Designing a minibinder against a putative 6-carboxy-5,6,7,8-tetrahydropterin synthase

A loop phenylalanine is the landmark of this site on a putative 6-carboxy-5,6,7,8-tetrahydropterin synthase. Near it lie a leucine-rich helix, a strand isoleucine and several charged side chains. Every structure and outcome here is computed, and none comes from a binding measurement.

The target: MEIKIEKKYHFYAAHRNKEAGEKCGRIHGHTYNIKCIFKFNEMNNGVTMLFSDIDKIVEPIIKQYDHYFLLFRDDPLCELLELANEPYIELPFETSAENMAIWIYNQIKTKLPIIEIQLGETKTSKIIYNEERIKH

The starting binder, a helical protein of 74 residues: NPEEDRQAQRMLERGGVLFKQAERRMRARGTPEAERGLERLPELLKAVIMAPAYGTFADTVRAFEEFERFALAQ

Predicted complex (target, then binder):
């Protein structure tokens, strides 16, 4: 038996948006739209997991980014935000949609049986990430 | 627009330099007026940084010009 649960979330953040081959990125803000897919192999008393219990775990992970600047730690903009007394979130990687999707997936994976994340910066495009299964 | 993006980056770089110079001058004065300026300076820099996130390039230029005018007056 395999039951999947889909949950949707969003947050708003600003970041540097770099295109391939560019040395300077544009400061850009948008809503990140997130879909999480969880897989359960069994039920307890006819329930896999309450939707509200999933939200209690996922919402804090998502909300930590909400209304923040997200910056790679080596971005020189970090100093300017510090001078401006503006809080930001320093990340160990460039803030591409792919890196954000993988980063959030791995945080959720520690607590829930997530098998796929989708992350979109627009309504027309999404990054879909799932971990390759290791058979053992 | 690549040219506008380069100009915005140069404004941010100059903004960091001007900020530090203005901060130093206001701290050296040590007056109540200078203390109010030290509170305003970060807010003006924030407006420069945030303008590209929700505005046009013209909005970024206006934010920088206000910041620069204030910083150079210190």
């Amino acid at each position: 038996m395999e039951i999947k649960i889909e949950k949707k979330y969003h947050f708003y953040a600003a970041h540097r948006n770099k295109e391939a081959g560019e040395k300077c990125g544009r400061i850009h803000g948008h809503t990140y739209n997130i879909k999480c897919i969880f897989k359960f192999n069994e039920m307890n008393n006819g329930v896999t997991m309450l939707f509200s219990d999933i939200d209690k775990i996922v919402e804090p992970i998502i909300k930590q980014y909400d209304h923040y600047f997200l910056l790679f730690r080596d971005d020189p903009l970090c100093e300017l935000l510090e001078l401006a007394n503006e809080p930001y979130i320093e990340l160990p990687f460039e803030t591409s949609a792919e890196n954000m999707a993988i980063w959030i997936y791995n945080q959720i994976k520690t607590k829930l049986p997530i098998i796929e994340i989708q992350l979109g910066e627009t309504k027309t495009s999404k990054i879909i990430y799932n971990e390759e299964r290791i058979k053992h | 627009n690549p040219e506008e993006d380069r100009q915005a980056q140069r404004m941010l770089e100059r903004g960091g330099v001007l900020f530090k110079q203005a901060e130093r001058r206001m701290r050296a004065r040590g007056t109540p007026e200078a203390e109010r300026g030290l509170e305003r300076l970060p807010e003006l820099l924030k407006a420069v940084i945030m303008a590209p996130a929700y505005g046009t390039f013209a909005d970024t230029v206006r934010a920088f010009e206000e910041f620069e005018r204030f910083a150079l007056a210190q």

Each variant makes its swaps in the template, the best binder so far.

1. What happens with G16W in the binder's first helix and P42T and K46L in its second? Prediction: The variant is strongly disfavored by the calculation. In the template, G16 grazes target L80, P42 rests on target A84, and K46 forms a salt bridge with target E86. Leucine cannot pair charges, and tryptophan may crowd the target helix, but no reliable pose emerges to separate these possibilities.

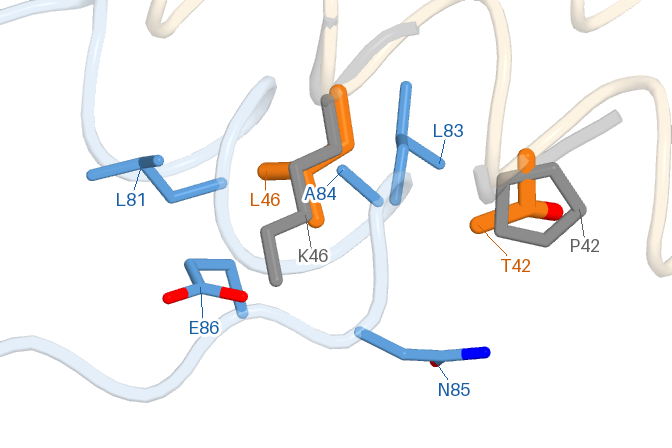
Binder swaps P42T and K46L are laid onto the earlier pose near target A84 and E86, with old side chains gray, new ones orange and target residues blue. Throughout, dashed lines are the polar contacts of just the one model drawn; some don't hold up in repeat predictions, and the text doesn't count them.

2. How do Q9R, G16L, F19Y and A53F fare together? Prediction: They are predicted to diminish binding sharply. Binder Q9 hydrogen-bonds to target R16, which an arginine could repel, and F19 lies against target L83. G16 and A53 only brush the target, so larger replacements may not fit. With no dependable pose, these remain inferences.

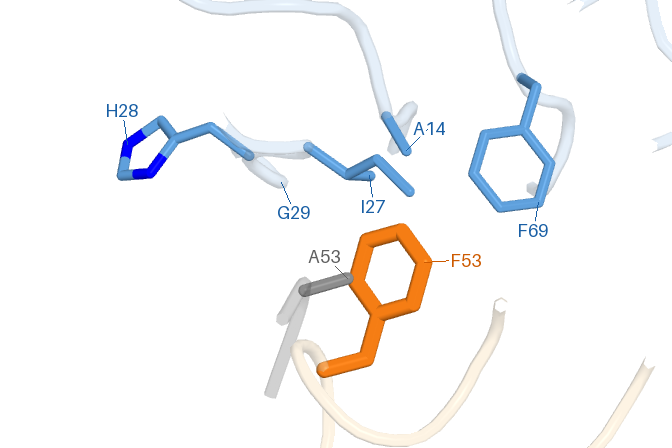
Binder swap A53F is shown with target I27, G29 and F69.

3. What does the charge reversal R40E do in the second helix? Prediction: It is predicted to be tolerated, with essentially no change. Neither side chain keeps a steady hold on the target, which probably explains the indifference. The template keeps R40.

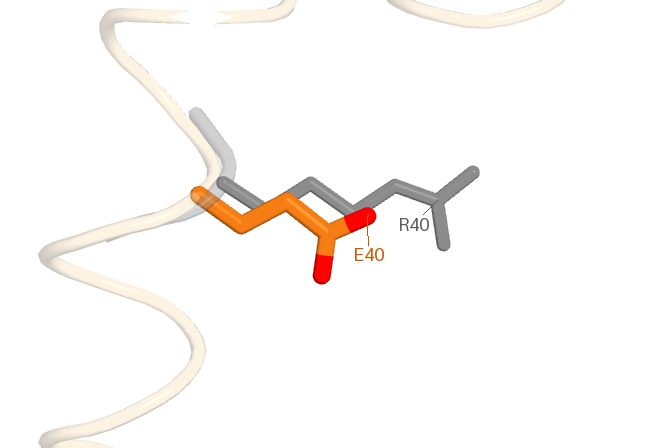
Binder swap R40E is shown, with no target residue close enough to draw.

4. What follows from Q9E, K46R, V48L and M50F? Prediction: The set is predicted to boost binding and becomes the template. Binder E9 forms salt bridges with target R16 and K18, while R46 preserves the bridge to target E86. Where M50 met target F69, the F50 ring also reaches I27, L81 and E86. Binder residue 48 stays off the interface. Binder A53 settles against target I27 as P52 leaves it, and binder I49 loses target F69. Charge pairing and broader packing are both plausible contributors.

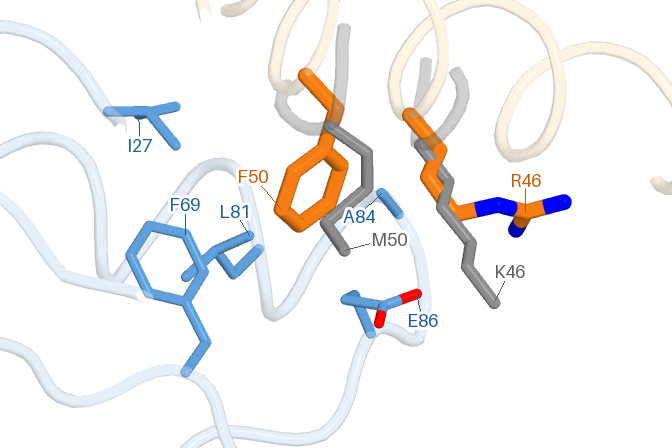
Binder swaps M50F and K46R are shown with target I27, F69, L81 and E86.

5. What about D5I, L12Y, L45M and I49F? Prediction: These swaps are predicted to be severely damaging. Isoleucine cannot replace binder D5's salt bridge to target R26. Binder L12, L45 and I49 together cover the target helix from L77 to A84, and reshaping them all may spoil the fit. The model finds no convincing pose.

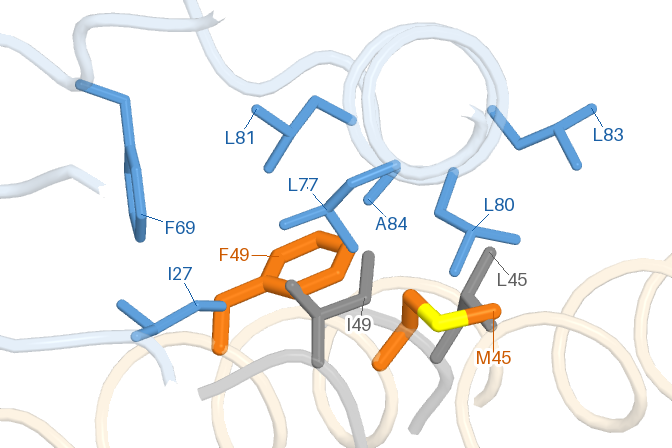
Binder swaps I49F and L45M are shown with target L77, L80, L81 and L83.

6. Where do D5S, F19M, P42Y and F50W lead? Prediction: The calculation disfavors them heavily. Binder S5 loses the salt bridge to target R26. W50 retains target F69 and hydrogen-bonds to E86, but gives up I27 and L81. Binder M19 still meets target L83, and Y42 covers both L83 and A84. The added contacts apparently fail to offset the losses.

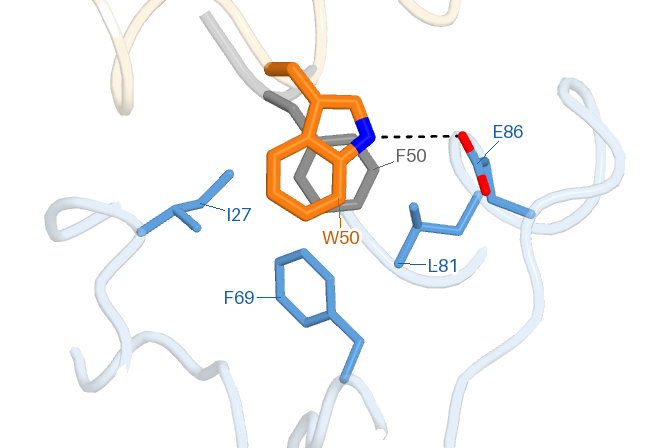
Binder swap F50W is shown with target I27, F69, L81 and E86.

7. What comes of R6E, P32E and P52V? Prediction: The trio is favored by the calculation and carried into the template. Binder positions 6 and 32 have no lasting target contact before or after. P52 only skimmed target I27, whereas V52 makes a backbone hydrogen bond with target R26. Binder I49 and A53 gain target F69 and binder Y54 gains target A14, although F50 loses target L81. Removing proline may let this end of the helix seat better, but the swaps are not tested separately.

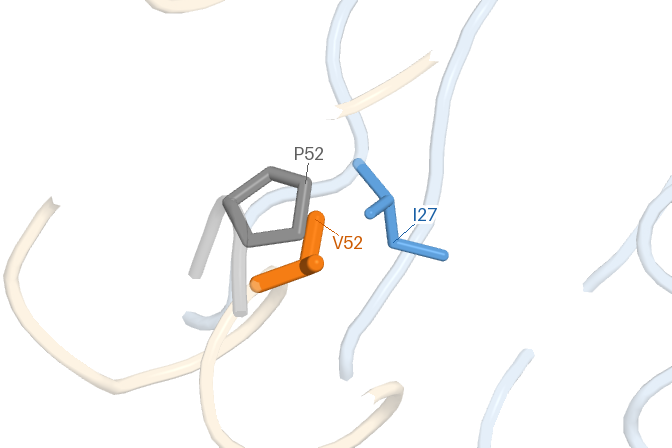
Binder swap P52V is shown beside target I27.

8. How does the template respond to F19W, I49M, F50R and V52W? Prediction: Binding is predicted to diminish greatly. Binder M49 keeps target L81 but loses F69 and L80. R50 trades packing on target F69 for a salt bridge with E86. Binder W52 lies on target I27 and L77 without the backbone bond, and W19 stays on target L83. Uncovering target F69 may cost more than the new charge pair returns.

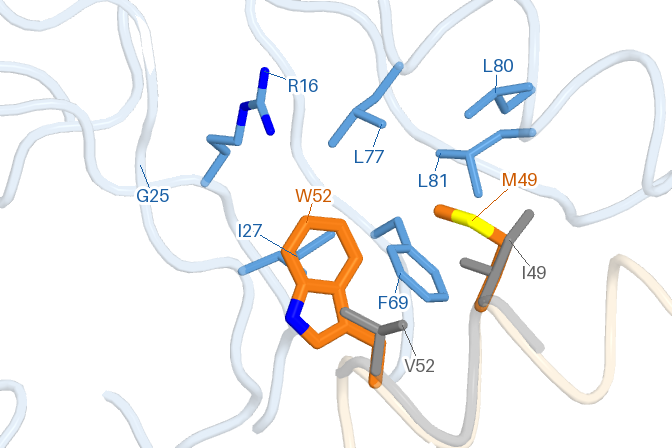
Binder swaps I49M and V52W are shown with target I27, F69, L77 and L81.

9. What is the effect of L12Y, F50M and Y54S? Prediction: The combination is predicted to be highly damaging. Binder L12 touched target L80; tyrosine also reaches R16, G25, P76 and L77 and hydrogen-bonds to the G25 backbone. The pose shifts, however, and binder M50 and S54 lack steady contacts where F50 covered target F69 and E86 and Y54 covered target Y12, A14 and G29. Losing those rings may outweigh the new contacts.

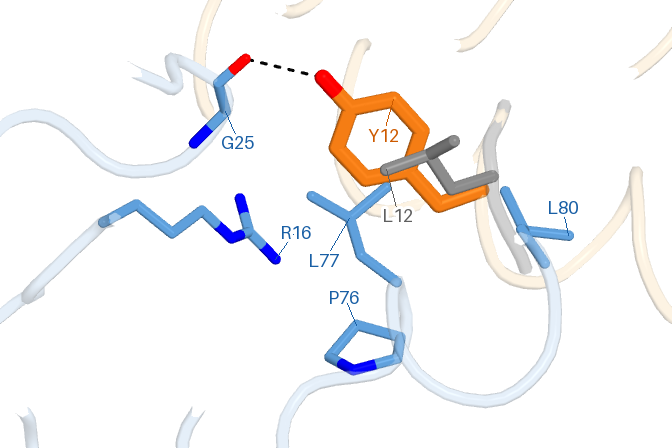
Binder swap L12Y is shown near target R16, G25 and L80, with the old binder laid onto the new pose.

10. What does R46F do alone? Prediction: It is disfavored by the calculation. Binder F46 packs against target F69, L81 and E86, but the salt bridge to E86 disappears, and binder F50 loses both F69 and E86. The new ring seems to compete with its neighbor one turn along the helix, while sacrificing a charge pair.

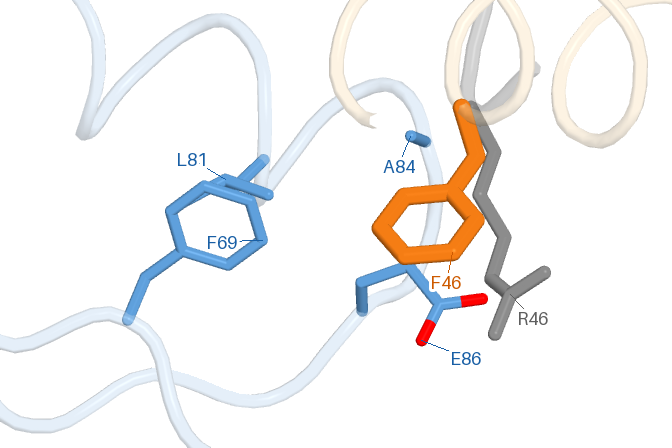
Binder swap R46F is shown with target F69, L81 and E86.

11. How do L45I, R46K, I49V and A53Q play out? Prediction: A steep drop in binding is predicted. No trustworthy pose remains. Lysine at binder position 46 paired with target E86 in the starting design, so it is a less likely cause. Isoleucine branches closer to the backbone than L45, which lies on target L83 and A84. Glutamine may crowd the spot where binder A53 meets target I27 and F69 and bonds backbone to backbone with G29.

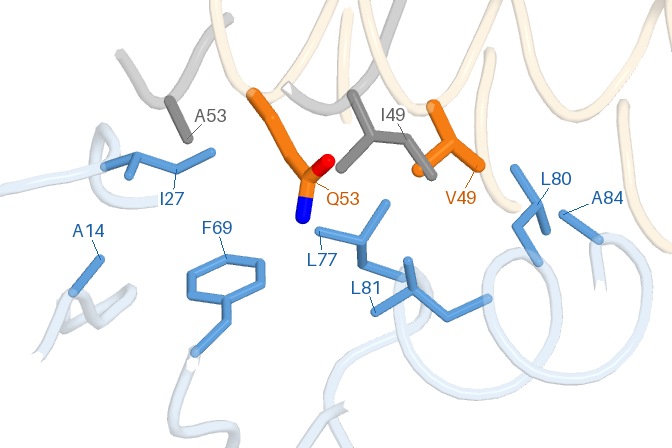
Binder swaps I49V and A53Q are shown with target A14, I27, F69 and L81.

12. And I49V by itself? Prediction: It is predicted to be tolerated, about level with the template. Valine keeps target F69 and L81 and exchanges L80 for L77, so a smaller branched side chain appears adequate. This swap alone therefore does not explain the previous result. I49 stays.

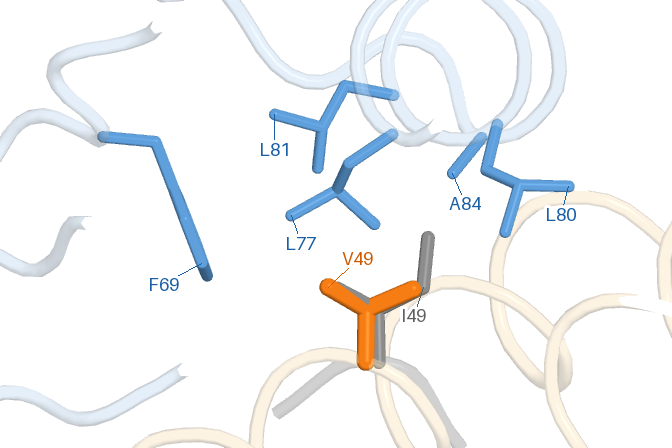
Binder swap I49V is shown with target F69, L77, L80 and L81.

13. What about P2E, at the start of the first helix? Prediction: It is predicted to be advantageous and joins the template. Binder P2 scarcely reaches target K23, and E2 makes no steady contact, so the contacts do not explain the gain. Glutamate generally suits a helix's amino end, which might contribute.

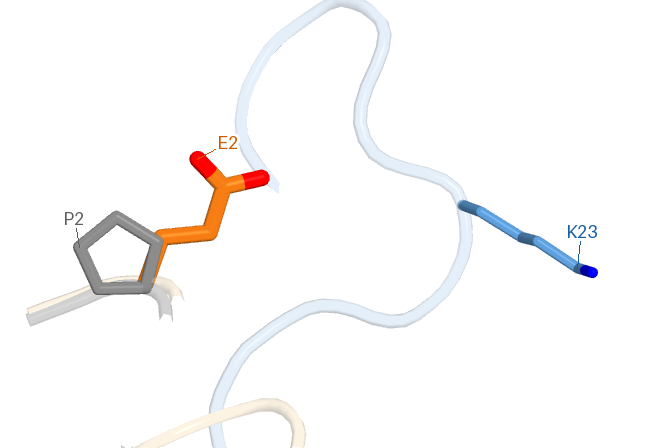
Binder swap P2E is shown near target K23.

14. What results from F19D, L45F and A53N? Prediction: The calculation strongly disfavors this variant. Aspartate puts a charge where binder F19 covered the nonpolar target L83. Phenylalanine adds bulk where L45 met target L80, L83 and A84, and asparagine enlarges position 53 beside target G29. Any of these could explain the absence of a credible pose.

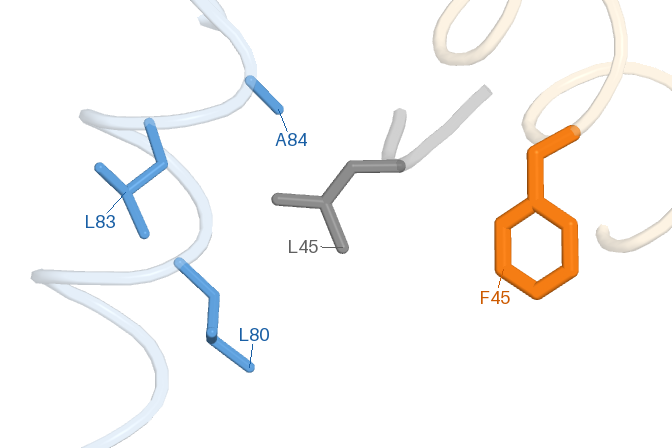
Binder swap L45F is laid onto the earlier pose with target L80, L83 and A84.

15. How are F19Q, R46A and A53M received? Prediction: They are predicted to diminish binding substantially. Binder Q19 still touches target L83, but A46 cannot bridge to target E86. M53 packs on target I27 and F69 without the backbone bond to G29. The pose moves and binder I49 and F50 both leave F69, perhaps because methionine holds the helix away.

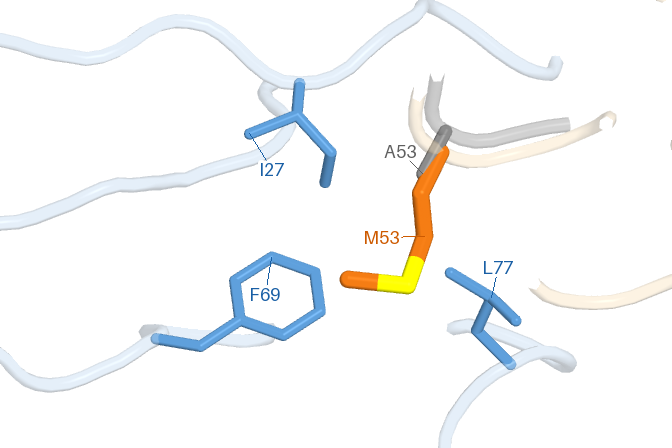
Binder swap A53M is shown near target I27 and F69, with the old binder laid onto the new pose.

16. What do G16T, R46V, F50L and A53S bring? Prediction: The set is predicted to be very damaging. Valine cannot keep binder R46's salt bridge to target E86, and leucine removes the F50 ring from target F69. Threonine and serine add hydroxyl groups near target L80 and F69, respectively. No pose is reliable enough to apportion the loss.

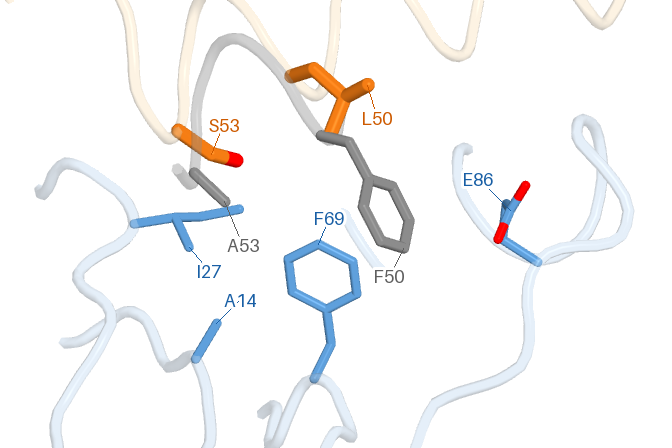
Binder swaps A53S and F50L are shown with target I27, F69 and E86.

The best design is variant 13, which carries P2E, R6E, Q9E, P32E, K46R, V48L, M50F and P52V. The calculation favors it far above the start and models its interface confidently.

Its sequence: NEEEDEQAERMLERGGVLFKQAERRMRARGTEEAERGLERLPELLRALIFAVAYGTFADTVRAFEEFERFALAQ

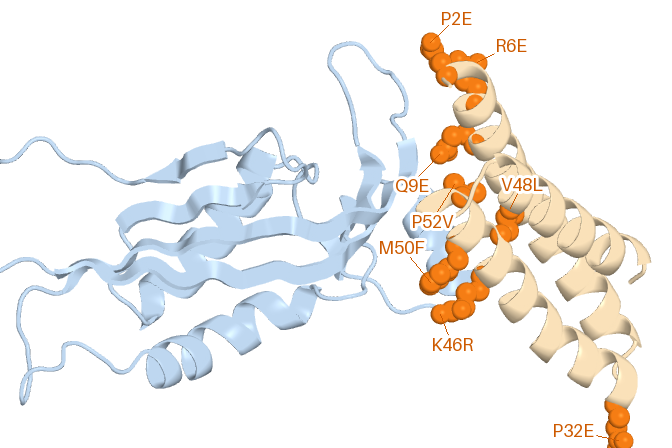
The final complex is shown with the target pale blue, the binder pale orange and side chains that differ from the start as orange spheres.

For this target, the predictions favor a nonpolar center ringed by charge pairs. Binder L12, F19, P42, L45 and I49 cover the target's leucine-rich helix, with valine also acceptable at 49. Binder F50, A53 and Y54 gather around target F69, and the A53 backbone bonds to target G29. At the rim, acidic binder D5 and E9 face target R26 and R16, while basic binder K20 and R46 face target E79 and E86.

The clearest swap to avoid is an aromatic ring in place of binder R46. The predictions also favor leaving G16 and A53 small and keeping F19, L45 and F50, although that advice rests on variants with several swaps at once.